Fitting a minibinder to a tetratricopeptide repeat protein from Balneolaceae

The chemical problem at this site was that greasy and polar groups lay side by side. A mostly helical patch on the target, a tetratricopeptide repeat protein from Balneolaceae, presented isoleucine, valine and a loop tyrosine among acidic and neutral polar side chains. Covering the carbon without stranding a carboxylate away from water was the job facing a 69-residue minibinder. Every structure and outcome here was computed, not measured.

The target sequence, possibly a single domain of the protein, was: MFNQDYIMKQIRQLTQVLNRILVQVMKLKKSGSPTEIVNFTNEKLKETLDTDIDELSSIIDSKGPAYLKKEKNFNNENLNILADIFYELAESCFEQSTTHQQSLKLYSQSLQIYEFIEADEKIYSIDRNVKITKIKDVLE

The starting binder was: NEEEIKKIAEKIYEEILEILEKYGFYEEATEVLALLGELYKDDEPEKEKETNNLYVEYKDKIIEEAEKQ

Predicted starting complex, target first:
Amino acid sequence: MFNQDYIMKQIRQLTQVLNRILVQVMKLKKSGSPTEIVNFTNEKLKETLDTDIDELSSIIDSKGPAYLKKEKNFNNENLNILADIFYELAESCFEQSTTHQQSLKLYSQSLQIYEFIEADEKIYSIDRNVKITKIKDVLE
Amino acid sequence: NEEEIKKIAEKIYEEILEILEKYGFYEEATEVLALLGELYKDDEPEKEKETNNLYVEYKDKIIEEAEKQ
Repeated sequence: MFNQDYIMKQIRQLTQVLNRILVQVMKLKKSGSPTEIVNFTNEKLKETLDTDIDELSSIIDSKGPAYLKKEKNFNNENLNILADIFYELAESCFEQSTTHQQSLKLYSQSLQIYEFIEADEKIYSIDRNVKITKIKDVLE
Repeated sequence: NEEEIKKIAEKIYEEILEILEKYGFYEEATEVLALLGELYKDDEPEKEKETNNLYVEYKDKIIEEAEKQ
């Protein structure tokens, strides 16, 4: 019980941090360059979570989204917000030749997270499935 | 049987959707589209894609109307 209260506070704090990053990414997409948006995201991840995009991507590739859930206080809501951040970064990076390969990687990472959540919850979300379909079209 | 029930549900949802679209009830239309999307998941990928496209379109219309007023 005592440890559950601490863990729940950590999960809620992570939710607040991730939502703030997502909101700022959405604002920056209106006027910023892909490089600026990626740099902002890395700066905020380092500042608030002592991590960055490359580290998170490496964990997803080597250990899967389940590791973030078990070891890093990412419940499915927080995993969904992380996937949304990667999705929005991928969209921002897609059209420029210098960031296009990064875009494909971010789409792939986002897809892995979305598919994990859907398999884990077994709950249909049309918002999530819209993005899954878009990513599959881009990567094929 | 379940396949007949699914086809009946699809027909009902499509008829409701047409009415909601005719009268511009896009919030209600997105709820019906979510039901259609779930119905099509894994079995009807082209219909799921069309449903997703309409969902995005109608969400944009809801946002645009909210921003006007």

Below, residues numbered above 100 belong to the target and all others to the binder. From the binder's second helix, A34 rested on I126 and E38 on Y124, while K41 reached E118, Y124 and N129. From its third helix, K49, N52, Y55 and V56 covered the stretch from I126 to D137.

The first step combined G37F and E38M in the second helix with T51Y in the third. Following these swaps, predicted binding was sharply reduced. G37 had only grazed Y124 and T51 had grazed I126, while E38 lay against Y124. The variant had no reliable docking, perhaps because two new rings overfilled a close approach, and the starting design remained the running best.

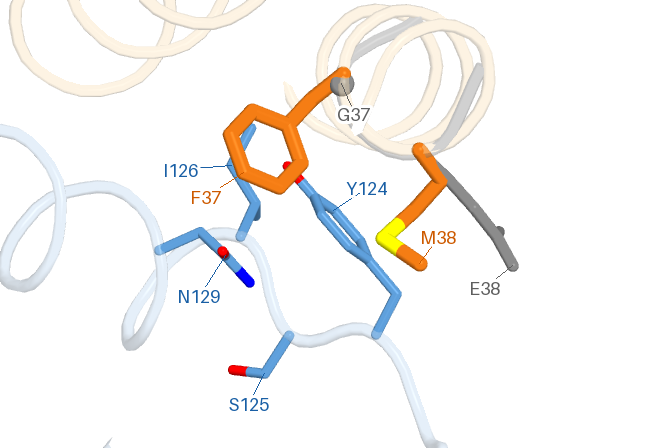
G37F and E38M overlaid on the earlier pose near Y124, I126 and N129, with old side chains gray, new ones orange and target residues blue. Here and below, any dashes link polar atoms that lie close in one sampled model; a bond that most other predictions lack is treated as absent in the text.

Next came L33H and A34F in the second helix, with K49R in the third. Their computed effect was very unfavorable for binding. A34 had sat on I126, with L33 at its fringe, and K49 had touched T133 and paired with D137. No convincing complex emerged. Arginine keeps lysine's charge, so I suspected the bulky phenylalanine more, though the swaps could not be separated.

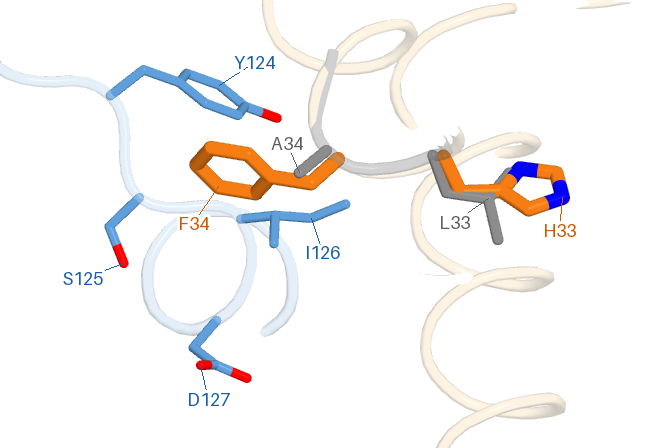
A34F and L33H overlaid on the earlier pose beside Y124, I126 and D127.

The L33S variant's affinity was estimated to be lower than that of the running best. L33 had hardly met I126, so the contacts did little to explain why the docking became uncertain. The leucine may have supported the binder's own helical packing, which a small polar serine would do poorly.

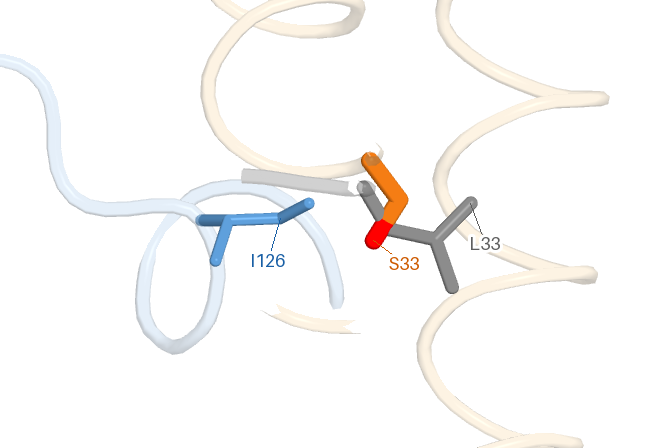
L33S beside the target's I126.

Following A34E and Y55A, modelled binding fell steeply. Both original residues had packed against I126, and Y55 had also hydrogen-bonded to D127. The pair put a charge beside a hydrophobic side chain and removed a ring from it. Either could explain the lack of a dependable pose.

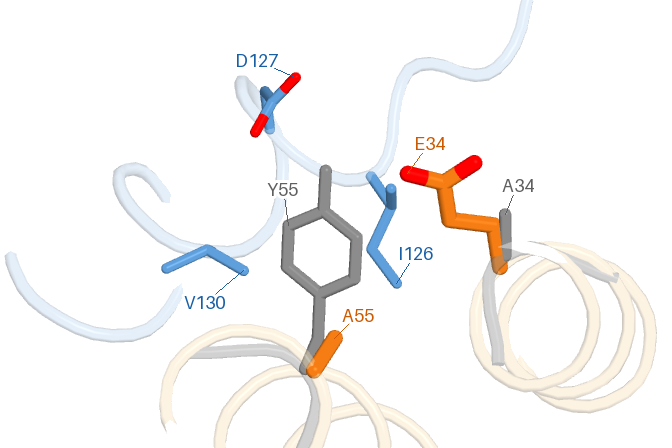
Y55A and A34E overlaid on the earlier pose near I126, D127 and V130.

A34Y, G37F and K41D, all in the second helix, were predicted to be strongly unfavorable. Small residues facing I126 and Y124 became aromatic, and the lysine that had formed a salt bridge with E118 became an acid. With no trustworthy complex to inspect, crowding and repulsion were both plausible.

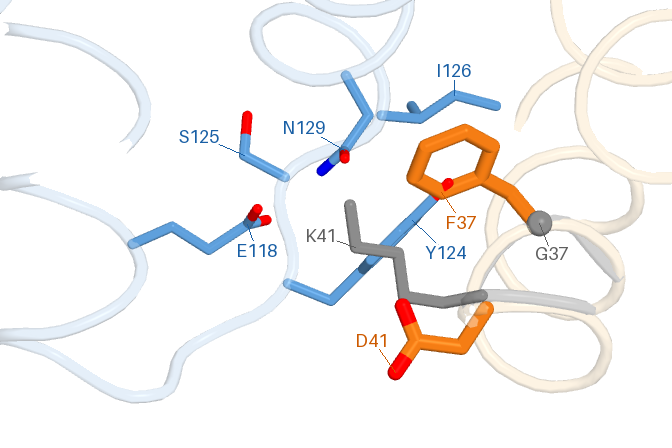
K41D and G37F overlaid on the earlier pose near E118, Y124, I126 and N129.

With K41H alone, affinity was estimated to be higher than that of the running best. Histidine exchanged the salt bridge to E118 for a hydrogen bond, kept the packing on Y124 and gave up the bond to N129. E48, in the third helix, gained a hydrogen bond to Y124. A compact polar ring may have suited this spot better than a long, flexible lysine. This variant became the running best.

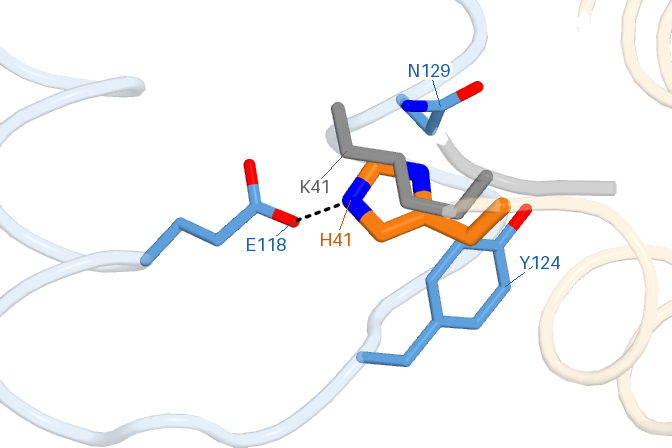
K41H among E118, Y124 and N129.

Following L33F, E38D and Y55D, predicted binding was greatly reduced. These swaps enlarged the residue at the edge of I126, shortened the one on Y124 and replaced the tyrosine bonded to D127 with a like charge. That last change looked the most disruptive, but no credible pose was available to confirm it.

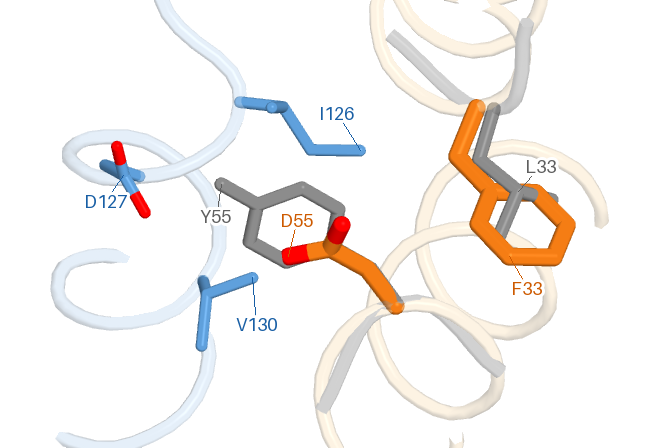
Y55D and L33F overlaid on the earlier pose near I126, D127 and V130.

The computed effect of E48H with K49R was neutral. H48 kept the hydrogen bond to Y124 and added packing on Y124 and N129, H41 picked up a bond to N129, and R49 preserved the salt bridge to D137. The extra contacts brought no evident benefit, and the pair was set aside.

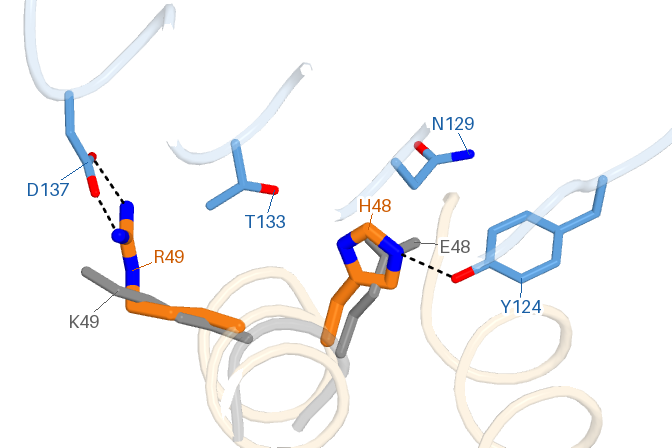
E48H and K49R with Y124, N129, T133 and D137.

The variant carrying E38K and H41T had an estimated affinity close to that of the running best. Both new residues still packed on Y124, but the bond to E118 went, as did the E48 bond to Y124 and the K49 salt bridge. Tolerance of a charge reversal suggested that position 38 worked mainly through its carbon stem, and the lost polar links seemed individually dispensable. Neither swap was kept.

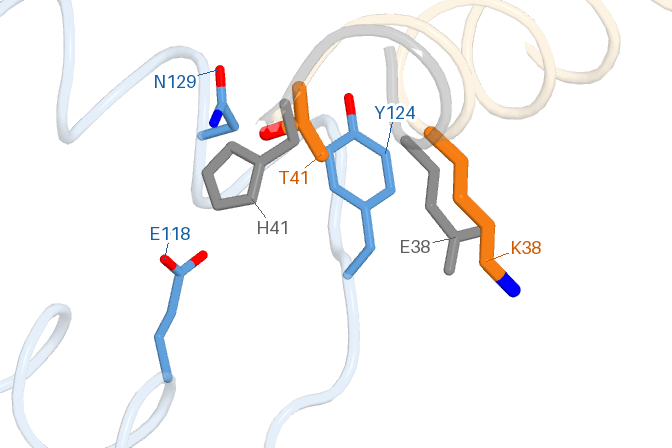
H41T and E38K near E118, Y124 and N129.

Following Y55A on its own, modelled binding dropped drastically. Alanine could replace neither the ring's packing on I126 and D127 nor the hydroxyl's bond to D127, and the binder no longer docked convincingly. This swap alone was thus enough to account for the earlier result with A34E.

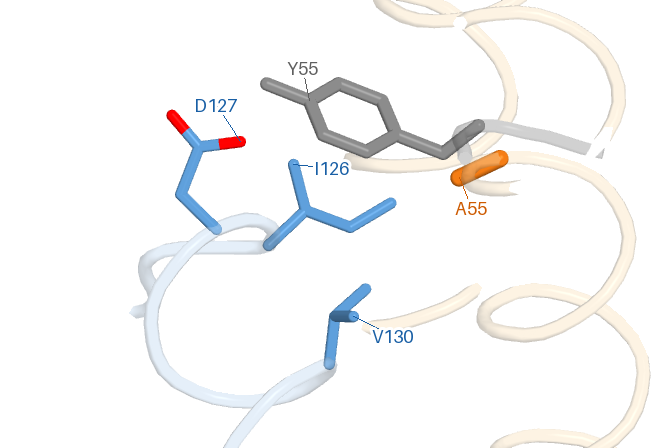
Y55A facing I126, D127 and V130.

H41Y was computed to be highly unfavorable. Tyrosine retained the hydrogen bond to E118 and the packing on Y124, and added packing on E118 and N129. E48 lost its bond to Y124, but that had been tolerated in the H41T variant. The contacts offered no clear explanation, although the larger ring may have strained the fit.

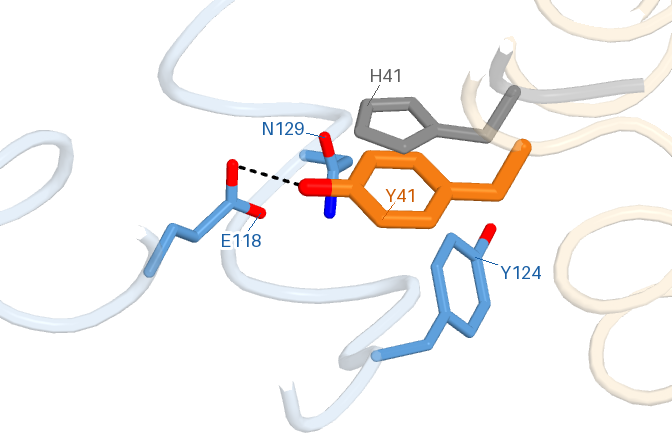
H41Y among E118, Y124 and N129.

With D43S, E48H and N52L together, affinity was estimated to be far higher than that of the running best. N52, in the third helix, had packed only on V130, whereas leucine spanned I126, N129 and V130. H48 again added packing on Y124 and N129, and H41 bonded to N129. Loop position 43 had no steady target contact either way. Since E48H had been part of a neutral pair, I inferred that replacing a polar amide with leucine on the hydrophobic patch mattered most, though it was never tested alone. All three swaps were carried forward.

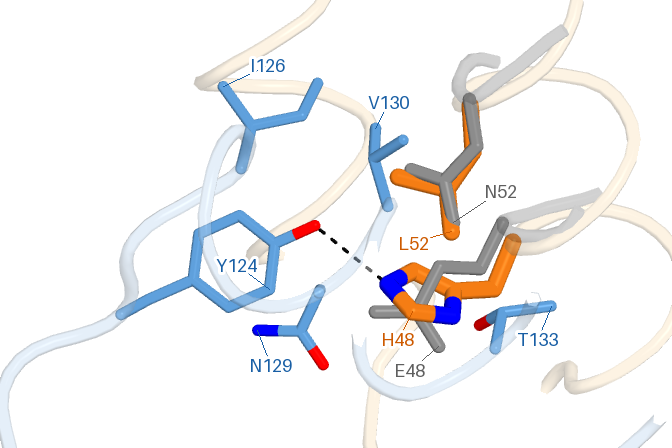
N52L and E48H against Y124, I126, N129, V130 and T133.

Following L52I and Y55E, predicted binding was severely reduced. L52 and Y55 had jointly covered I126 and V130. Isoleucine branches closer to the backbone than leucine, and glutamate would bring a negative charge toward D127. The docking became unreliable, with no way to apportion the loss.

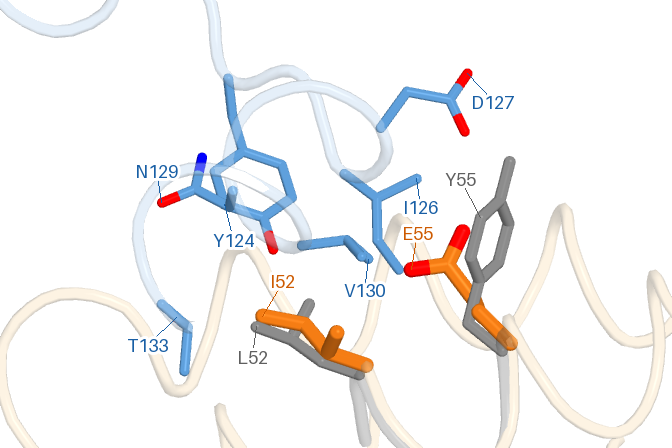
Y55E and L52I overlaid on the earlier pose near I126, D127, N129 and V130.

E38D with K59R had a neutral computed effect. The shorter acid still lay on Y124, and arginine at third-helix position 59 formed a salt bridge with D127, which lysine had scarcely reached. An exposed ion pair often gains little over solvation by water, which may have applied here. The running best stayed as it was.

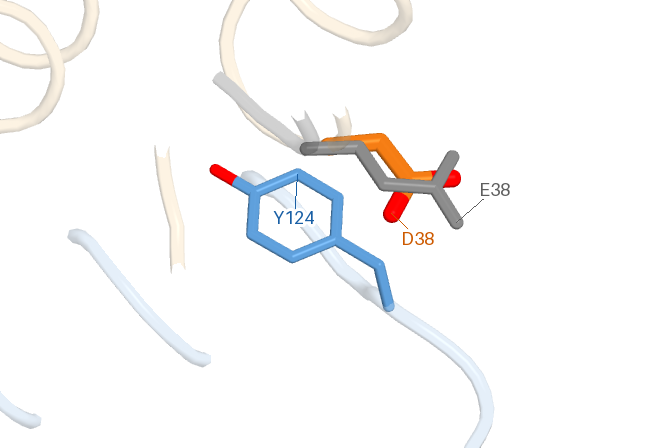
E38D beside Y124.

The affinity of the L52W and Y55F variant was estimated to be much lower than that of the running best. Tryptophan was probably too large for the space leucine had filled over I126, N129 and V130, while phenylalanine lacked the hydroxyl for D127. The model could not place this binder with confidence.

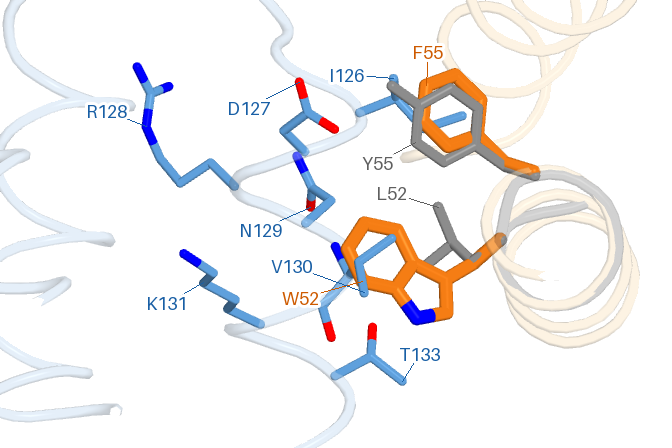
L52W and Y55F overlaid on the earlier pose near I126, D127, N129, V130 and T133.

Following F25E and K49R, predicted binding was enhanced. Position 25, in a loop, had no steady contact with the target before or after. R49 kept the salt bridge to D137 but not lysine's packing on T133. The contacts did not account for the gain, which might have come from within the binder. Both swaps joined the running best.

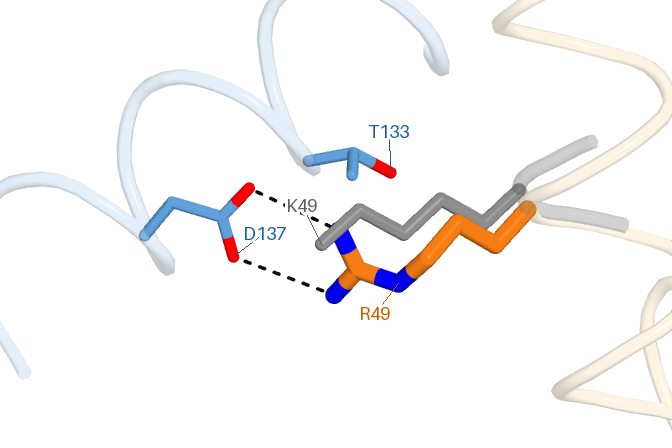
K49R near T133 and D137.

A34L with Y55F was computed to be unfavorable. L34 still packed on I126, and F55 on I126, D127 and V130, but the hydrogen bond to D127 disappeared and L52 lost touch with T133. The missing hydroxyl, a nudge from the larger leucine, or both could have been responsible. Neither swap was retained.

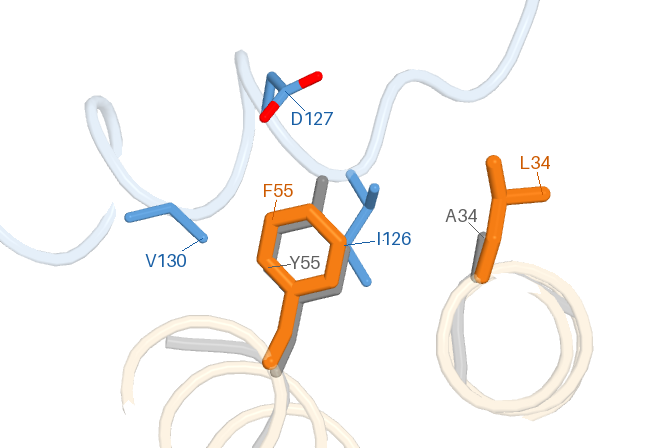
Y55F and A34L near I126, D127 and V130.

The best design overall carried F25E, K41H, D43S, E48H, K49R and N52L. It had a confidently modelled interface and was predicted to bind far better than the starting binder.

Its sequence was: NEEEIKKIAEKIYEEILEILEKYGEYEEATEVLALLGELYHDSEPEKHRETLNLYVEYKDKIIEEAEKQ

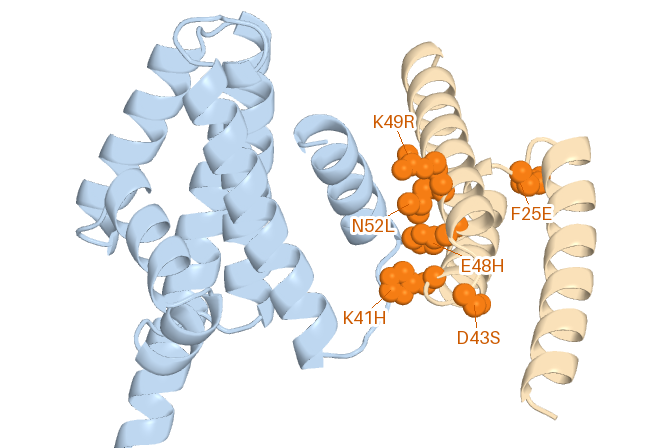
The whole final complex, with the target pale blue, the binder pale orange and the side chains that differ from the start as orange spheres.

The predictions favored a binder that covered the target's I126 and V130 with closely fitted side chains: leucine at 52, tyrosine at 55, alanine at 34 and the untested valine at 56. Y55 had the clearest support, offering a ring for packing and a hydroxyl for D127, and every variant that replaced it fared worse. Around Y124, N129 and E118, the favored design used compact polar rings, histidines at 41 and 48, with firmer evidence for 41. A positive residue at 49 paired with D137, and position 38 accepted either charge.

The predictions argued against tyrosine at 41 and serine at 33. More tentatively, since these swaps came in groups, they disfavored bulk at 34, 37 and 52, and acids at 41 or 55 facing the target's own carboxylates. Additional contacts alone were no guarantee of better predicted binding.